Swapping side chains on a nanobody against ribosomal protein bL21

The target was the bacterial large ribosomal subunit protein bL21: MLAVVDILGQQFKVTENTKYYVPKLKAEPETEVTFDKVLLVNDGKTTKIGSPVVSGVKVTAKVLEHIKDDKVIVFKKKRRISYRKTHGHRQHLTRIEVLKIG

The starting nanobody, numbered sequentially along the chain like the target: QVQLVESGGGSVQAGGSLRLSCAASGYTSSLDAMGWFRQAPGKEREGVAALEIEYGITYYADSVKGRFTVSLDNAKNTVYLQMNSLKPEDTALYYCAAALDPKDYILKAENYNYWGQGTQVTVSA

Here is the predicted structure of the unmutated complex.
């Protein structure tokens, strides 16, 4: 079973028993979370599309860890004193395991 | 400026179910989260379940996952806690709470601005 779920304004294509990095959630590891903004569900035969969400369907997940992902934002180059400078803007992410769709 | 009124507490045998309600009134448009906390005698208040109002994300303590469900009826400004498969260790005074900004952890009581009076839940063996 596959779903498209809106998590904190971003959309994720998810399946059961699979791990994903999502925007930071407000929970300690091992906390169970549920997302109710399910936009689409496919069970292998039929597709339900939400208007705007599929009613009666939720995605249940478990928080595994929180991380900061280092992104290298390269660029400011100027002559004479310029060098490529890495600006560390870390995304705060949460790793989840999807337990159940539906 | 926000008032919270709980109801639905009571006594039940282990394995039973209860549904708590919390009606919010006043200036509720600034709230980012609502949730349920509980305190058993001699213990610290602990988070049970909470929701982020804008994004529809609900969070559950490990001790209640799979058994409790938190939900919000926006039209009535009412949050519910459906408690199934109750155990004697769920016995506590249950509080509804609301937060302007739950910060990093939605199940931390210190992040909540408004509190109800509490409703007692007693689960007998």
């Amino acid at each position: 079973m596959l779903a498209v779920v809106d998590i904190l304004g971003q959309q994720f294509k998810v399946t059961e028993n699979t791990k994903y990095y999502v925007p930071k959630l407000k929970a300690e590891p091992e906390t169970e979370v549920t997302f109710d903004k399910v936009l689409l569900v496919n069970d292998g035969k039929t597709t339900k599309i939400g208007s705007p969400v599929v009613s009666g369907v939720k995605v249940t997940a478990k928080v595994l860890e929180h991380i900061k992902d280092d992104k290298v934002i390269v660029f400011k180059k100027k002559r004479r004193i310029s060098y490529r400078k890495t600006h560390g803007h870390r995304q705060h992410l949460t790793r989840i395991e999807v337990l159940k769709i539906g | 400026q926000v008032q919270l009124v709980e109801s639905g507490g009571g006594s039940v045998q282990a394995g039973g179910s209860l549904r708590l309600s919390c009606a919010a009134s006043g200036y509720t448009s600034s709230l980012d989260a609502m949730g349920w906390f509980r305190q058993a005698p001699g213990k610290e208040r602990e988070g049970v379940a909470a929701l982020e109002i804008e994004y529809g994300i609900t969070y559950y303590a490990d001790s209640v996952k799979g058994r409790f469900t938190v939900s919000l009826d926006n039209a009535k400004n009412t949050v519910y806690l459906q408690m199934n498969s109750l155990k004697p260790e769920d016995t506590a005074l249950y509080y509804c709470a609301a937060a302007l900004d739950p910060k990093d952890y939605i199940l931390k009581a210190e992040n909540y601005n408004y509190w109800g009076q509490g409703t007692q839940v007693t689960v007998s063996a």

All structures and effects on binding here were computed from predicted models of the complex, and none was measured.

Mutant 1. We begin with a nanobody that carried proline in place of Tyr55, tyrosine in place of Ile57 and asparagine in place of Tyr59 in CDR2, plus arginine in place of Tyr105 in CDR3. The modelled interface deteriorated sharply. In the parent, Tyr55 and Ile57 had rested on the target's Leu8, Ile57 also on Phe35, Tyr59 on a patch including Ala27 and Val33, and Tyr105 on Ala27 and Glu28. The mutant could not be placed reliably. Disturbing so much nonpolar contact was a plausible cause, but no single swap could be blamed.

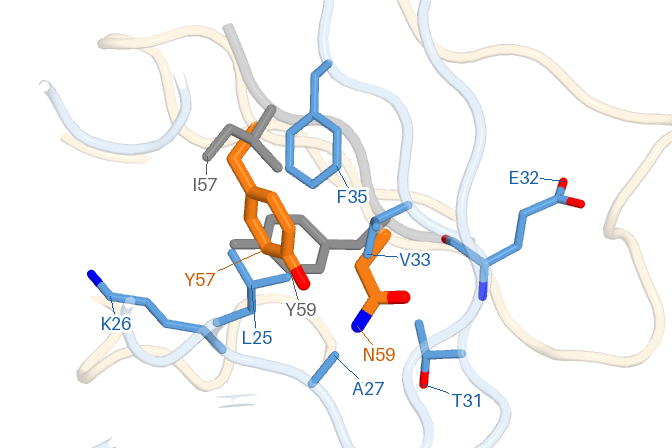
Asparagine in place of Tyr59 and tyrosine in place of Ile57, laid onto the parent's pose near target Lys26, Val33 and Phe35, with old side chains gray, new ones orange and target residues blue. Each close-up shows one of several predicted models, with close polar atoms joined by dashes; the discussion ignores those that don't recur across predictions.

Mutant 2. With asparagine in place of Leu107 in CDR3, the modelled interface deteriorated badly. The leucine had only grazed the target's Thr31, yet without it no dependable binding arrangement emerged. So faint a contact did not explain the result; perhaps the leucine helped hold its own loop in shape.

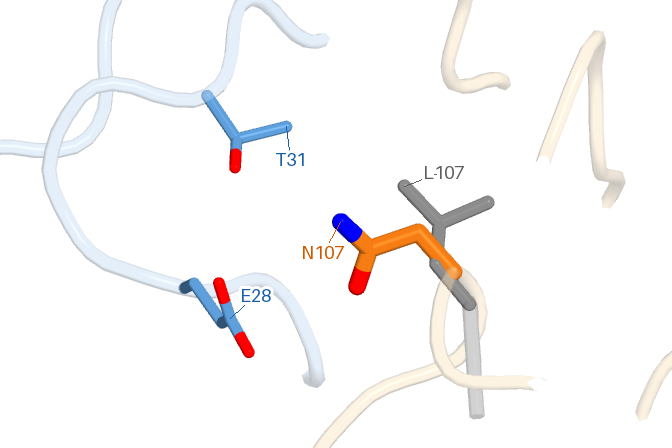
Asparagine in place of Leu107, shown with target Glu28 and Thr31.

Mutant 3. Arginine in place of Glu52, in CDR2, brought a large deterioration in the modelled interface. The glutamate had lain against the target's Lys26 and formed a salt bridge with it, whereas the mutant's position on the target was uncertain. A long, positively charged side chain probably repelled or crowded that lysine.

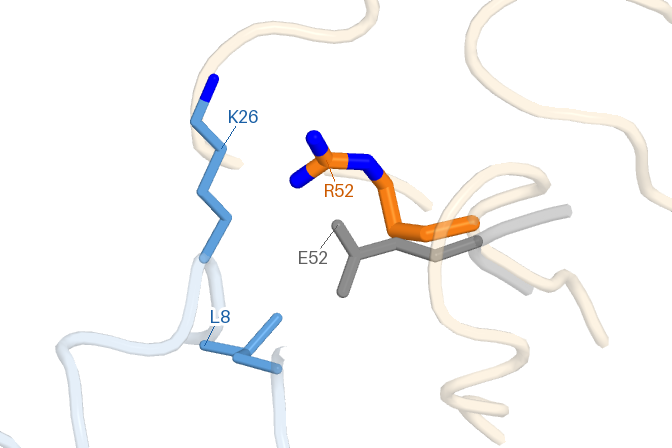
Arginine in place of Glu52, shown with target Leu8 and Lys26.

Mutant 4. Next came leucine in place of Asp104 in CDR3, and the modelled interface deteriorated. The aspartate had formed a salt bridge with the target's Lys24, while the uncharged leucine merely brushed Lys24, Lys26 and Ala27. The nanobody's Glu52 also lost its hold on target Lys26. The mutant seemed to have surrendered charge pairing for very little nonpolar contact.

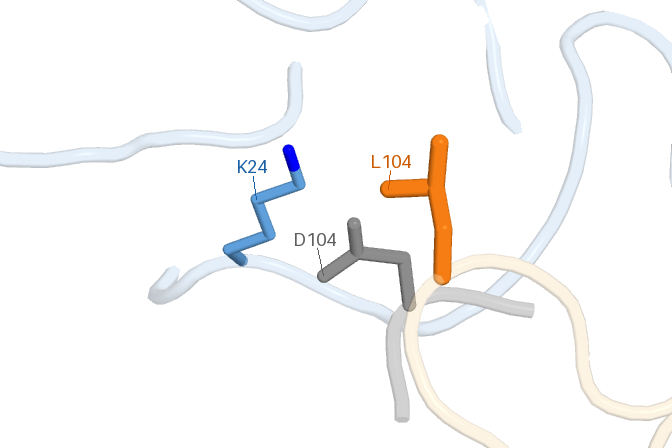
Leucine in place of Asp104, shown with target Lys24.

Mutant 5. Phenylalanine in place of Tyr59, in CDR2, improved the modelled interface. The ring stayed against the target's Ala27, Thr31 and Val33, but lost the tyrosine's contact with Lys26, including a hydrogen bond to its backbone. That lysine also changed salt-bridge partners, from the nanobody's Glu52 to its Asp101. The ring evidently mattered more than the hydroxyl, although the source of the gain was unclear. This mutant became the parent.

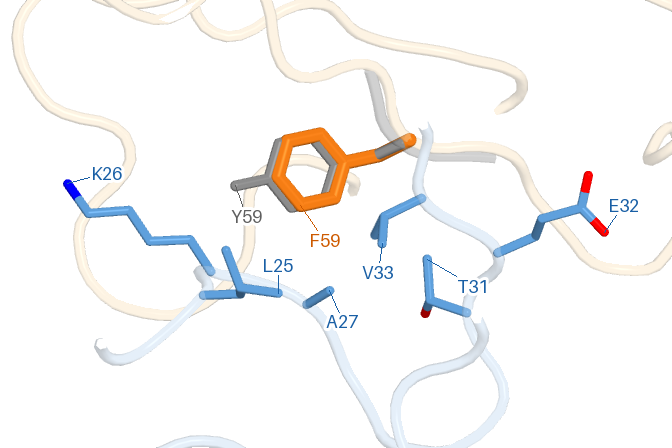
Phenylalanine in place of Tyr59, shown with target Lys26, Ala27, Thr31 and Val33.

Mutant 6. When histidine stood in place of Leu107, the modelled interface deteriorated severely. Once again a glancing contact with the target's Thr31 gave way to a complex that could not be predicted with confidence. Asparagine and histidine differ in shape but are both more polar than leucine, which suggested that this position needed a hydrophobic side chain, possibly to support CDR3.

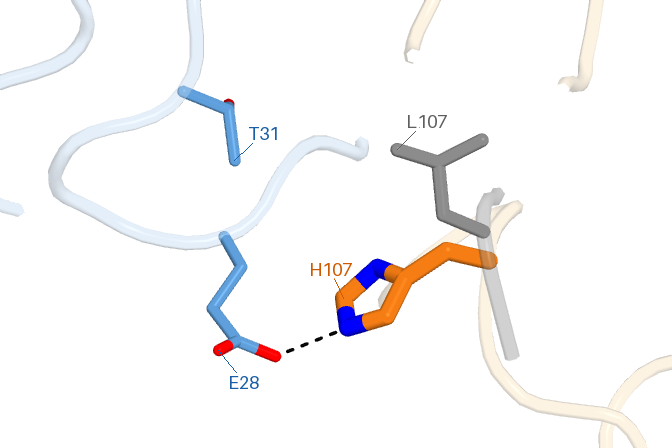
Histidine in place of Leu107, shown with target Glu28 and Thr31.

Mutant 7. The modelled interface deteriorated with glutamate in place of Lys103 in CDR3. Both old and new residues made only marginal contact with the target's Lys26, so the contacts offered no explanation. One possibility was that another negative charge, close to the nanobody's own Asp101 and Asp104, unsettled the loop.

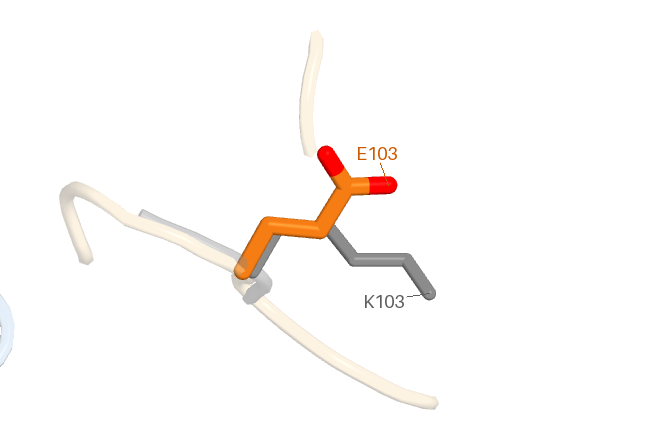
Lysine 103 of the nanobody replaced by glutamate, with no target residue near enough to be drawn.

Mutant 8. Lysine in place of Glu54, in CDR2, left the modelled interface essentially unchanged. Either residue made a backbone hydrogen bond with the target's Lys37. A bond that uses the main chain can survive a reversal of side-chain charge, and that appeared to have happened here. The parent kept its glutamate.

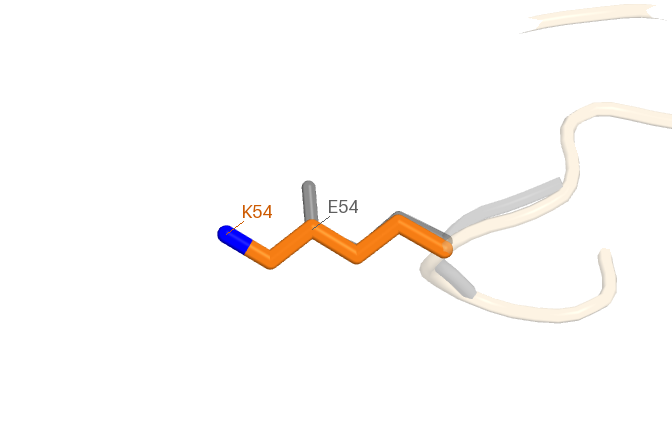
Lysine in place of Glu54, with no target residue near enough to be drawn.

Mutant 9. Putting asparagine in place of Ile106 in CDR3 made the modelled interface deteriorate steeply. The isoleucine had held the target's Lys26 both by a hydrogen bond between the backbones and by lying against it. Asparagine offered the same backbone, but no trustworthy complex was found. The hydrophobic side chain therefore seemed important, perhaps because it suited the hydrocarbon stem of the lysine.

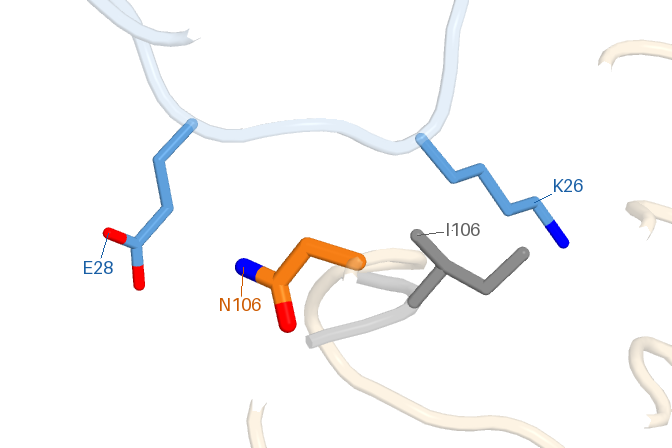
Asparagine in place of Ile106, shown with target Lys26 and Glu28.

Mutant 10. Back in CDR2, threonine in place of Ile57 caused a major deterioration of the modelled interface. The isoleucine had nestled against the target's Leu8 and Phe35, and the mutant had no well-defined placement. Threonine shares isoleucine's branching but is smaller and bears a hydroxyl, so it probably covered this oily patch poorly.

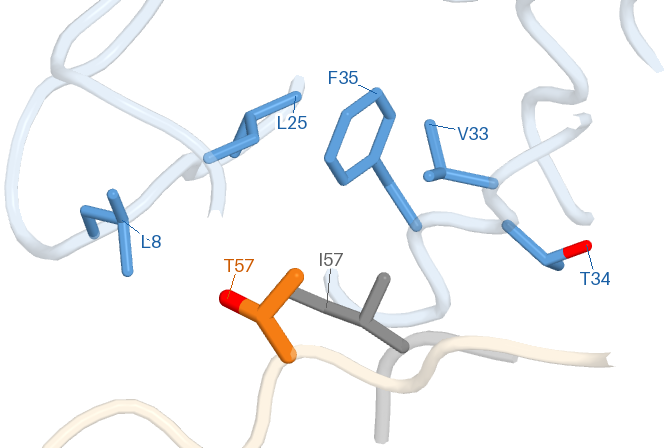
Threonine in place of Ile57, shown with target Leu8, Leu25, Val33 and Phe35.

Mutant 11. This mutant combined valine in place of Pro102, arginine in place of Lys103, glutamate in place of Tyr105 and valine in place of Ile106, all in CDR3. The modelled interface deteriorated greatly. Pro102 and Lys103 had just reached the target's Lys26, Ile106 had engaged it closely, and Tyr105 had lain over Ala27 and Glu28. No convincing arrangement remained. A glutamate near target Glu28, a loop freed of its proline or a shorter side chain at 106 could each have contributed.

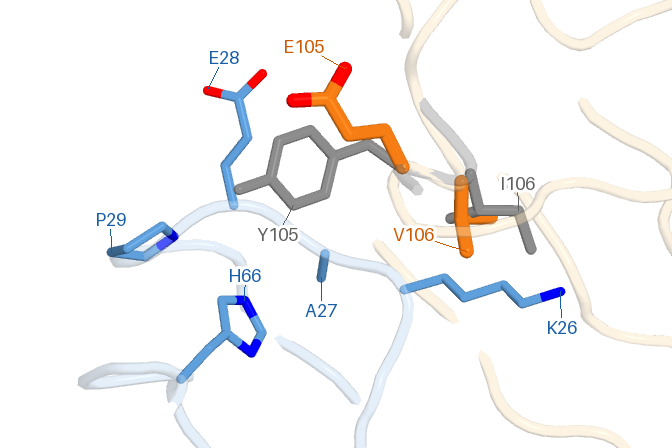
Glutamate in place of Tyr105 and valine in place of Ile106, laid onto the parent's pose near target Lys26, Ala27, Glu28 and His66.

Mutant 12. With aspartate in place of Ile57, the modelled interface deteriorated drastically. The isoleucine's fit against the target's Leu8 and Phe35 gave way to an uncertain complex. A charged group is costly to remove from water, and these hydrophobic neighbours presumably offered nothing in return.

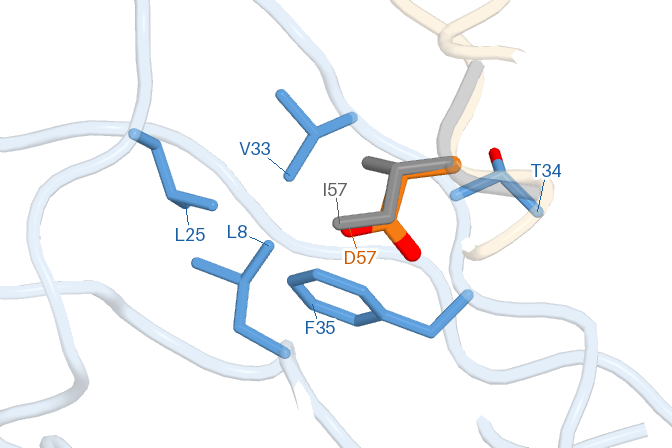
Aspartate in place of Ile57, laid onto the parent's pose near target Leu8, Val33 and Phe35.

Mutant 13. Here we had leucine in place of Ile106, and the modelled interface improved. Leucine kept both the backbone hydrogen bond and the close contact with the target's Lys26. Elsewhere, the nanobody's Gly56 regained a backbone hydrogen bond with target Asp36 that the starting design had made, while its Asp101 lost the salt bridge to Lys26. Leucine is about as hydrophobic as isoleucine but branches farther out, which may have fitted better. This became the new parent.

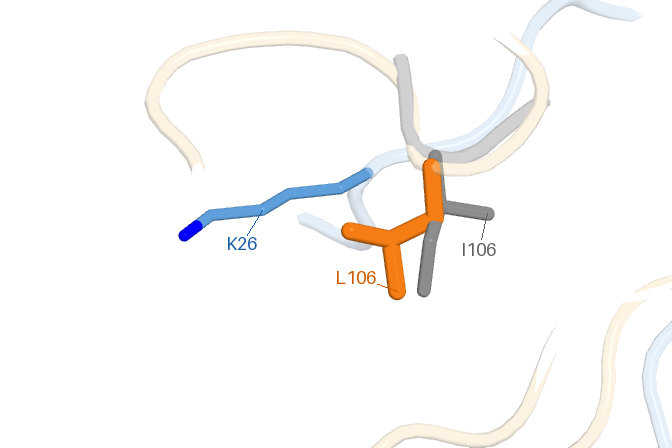
Leucine in place of Ile106, shown with target Lys26.

Mutant 14. A steep deterioration of the modelled interface followed from asparagine in place of Ile57. The asparagine still reached the target's Phe35 but no longer Leu8. Nearby, the backbone hydrogen bonds from the nanobody's Glu54 to target Lys37 and from its Gly56 to target Asp36 disappeared. Together with the threonine and aspartate mutants, this suggested that hydrophobic contact at 57 anchored the neighbouring stretch of CDR2.

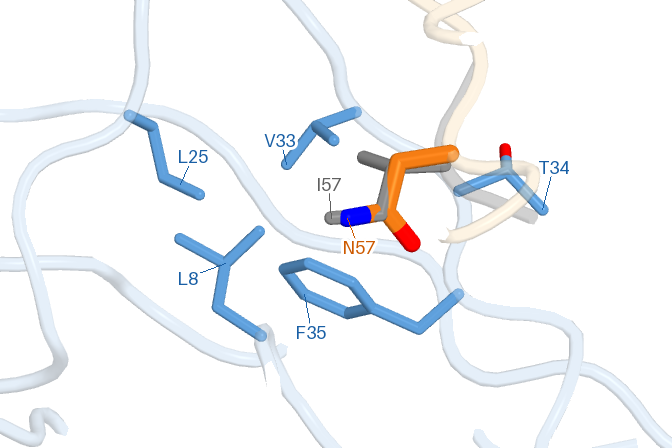
Asparagine in place of Ile57, shown with target Leu8, Leu25, Val33 and Phe35.

Mutant 15. Serine in place of Gly56, in CDR2, gave an improved modelled interface. The backbone hydrogen bond with the target's Asp36 persisted and no new contact appeared, so the contacts did not account for the gain. Serine is less flexible than glycine and may have steadied the loop. The swap was carried forward into the parent.

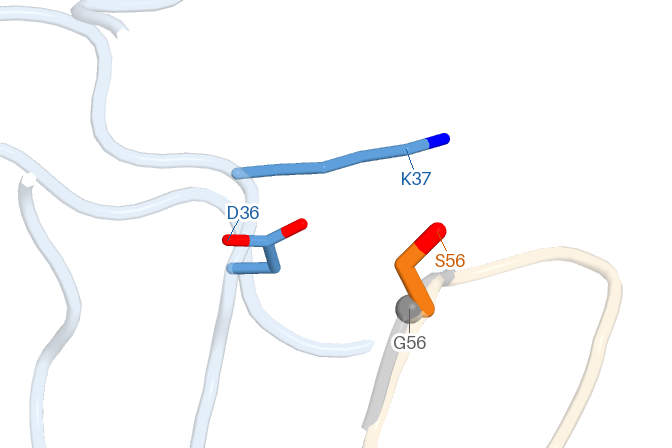
Serine in place of Gly56, shown with target Asp36 and Lys37.

Mutant 16. Lysine in place of Glu54, serine in place of Thr58 and tyrosine in place of Phe59 in CDR2 came together with arginine in place of Lys108 in CDR3. The modelled interface improved. Positions 54 and 58 kept their backbone hydrogen bonds with the target's Lys37 and Thr34. The restored tyrosine stayed on target Ala27 and Val33 and exchanged Thr31 for Lys26, without its original hydrogen bond. Arg108 formed a salt bridge with target Glu28, which the lysine had hardly reached. Elsewhere in the nanobody, Glu52 recovered its salt bridge with target Lys26, Ser56 settled against Lys37, and Tyr55 lost contact with Gly9. The salt bridges were plausible contributors, but no swap could be credited alone. All four passed into the new parent.

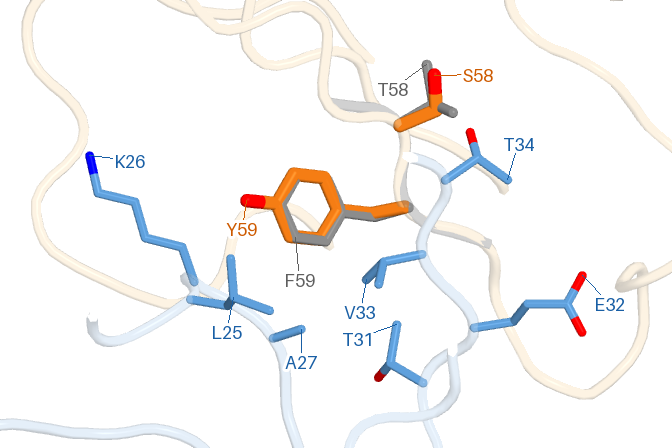
Tyrosine in place of Phe59 and serine in place of Thr58, shown with target Lys26, Ala27, Val33 and Thr34.

Mutant 17. Aspartate in place of Glu52 made no appreciable difference to the modelled interface. The shorter acid lost the salt bridge with the target's Lys26 and found no lasting partner, while the nanobody's Tyr59 regained contact with target Thr31. The bridge thus looked dispensable, implying that the earlier arginine had suffered more from its own charge or bulk than from losing it. The parent was retained.

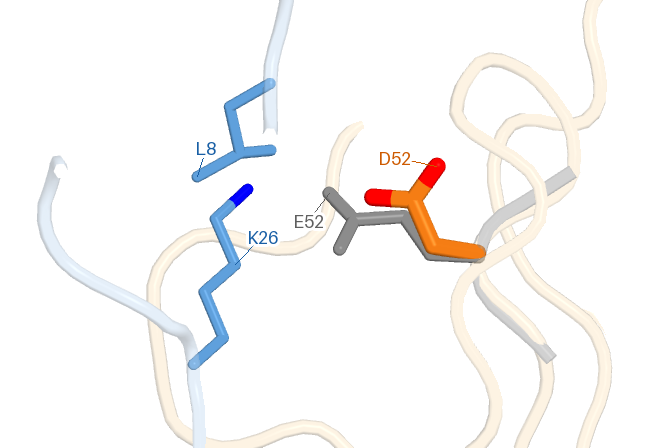
Aspartate in place of Glu52, shown with target Leu8 and Lys26.

The best design overall was mutant 16, whose modelled interface was confidently predicted and greatly improved over the start. It carried lysine in place of Glu54, serine in place of Gly56, serine in place of Thr58, leucine in place of Ile106 and arginine in place of Lys108, with position 59 back at tyrosine.

Its sequence was: QVQLVESGGGSVQAGGSLRLSCAASGYTSSLDAMGWFRQAPGKEREGVAALEIKYSISYYADSVKGRFTVSLDNAKNTVYLQMNSLKPEDTALYYCAAALDPKDYLLRAENYNYWGQGTQVTVSA

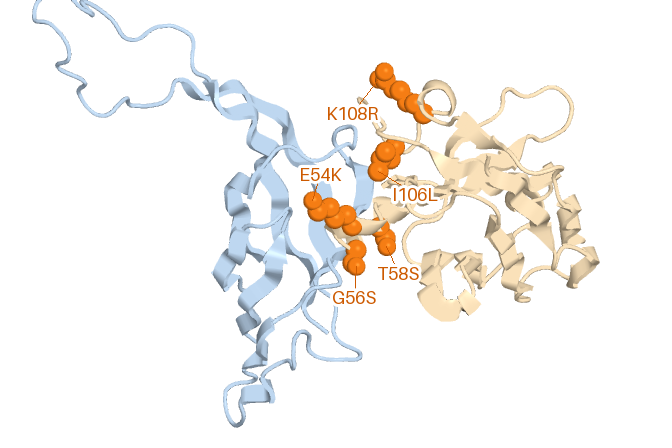
The whole final complex, with the target pale blue, the nanobody pale orange and side chains that differ from the start as orange spheres.

So what did this target want from a binder? The predictions favored pairing along its backbone, with nanobody positions 56, 58 and 60 bonded to target Asp36, Thr34 and Glu32, supported by hydrophobic side chains. Isoleucine suited position 57, against target Leu8 and Phe35, with Tyr55 also on Leu8. An aromatic ring, phenylalanine or tyrosine, suited 59, over target Ala27 and Val33. Serine was preferred to glycine at 56, and 54 accepted either charge.

In CDR3, the predictions favored leucine at 106 against target Lys26, and keeping Leu107 despite its slight contact. Tyr105 covered target Lys26 to Glu28 and His66, and Arg108 paired with Glu28, although neither position was changed alone. Either acid served at 52. The swaps to avoid, on these predictions, were small polar or charged residues at 57, asparagine at 106, polar residues at 107, arginine at 52 and, less severely, glutamate at 103 or leucine at 104.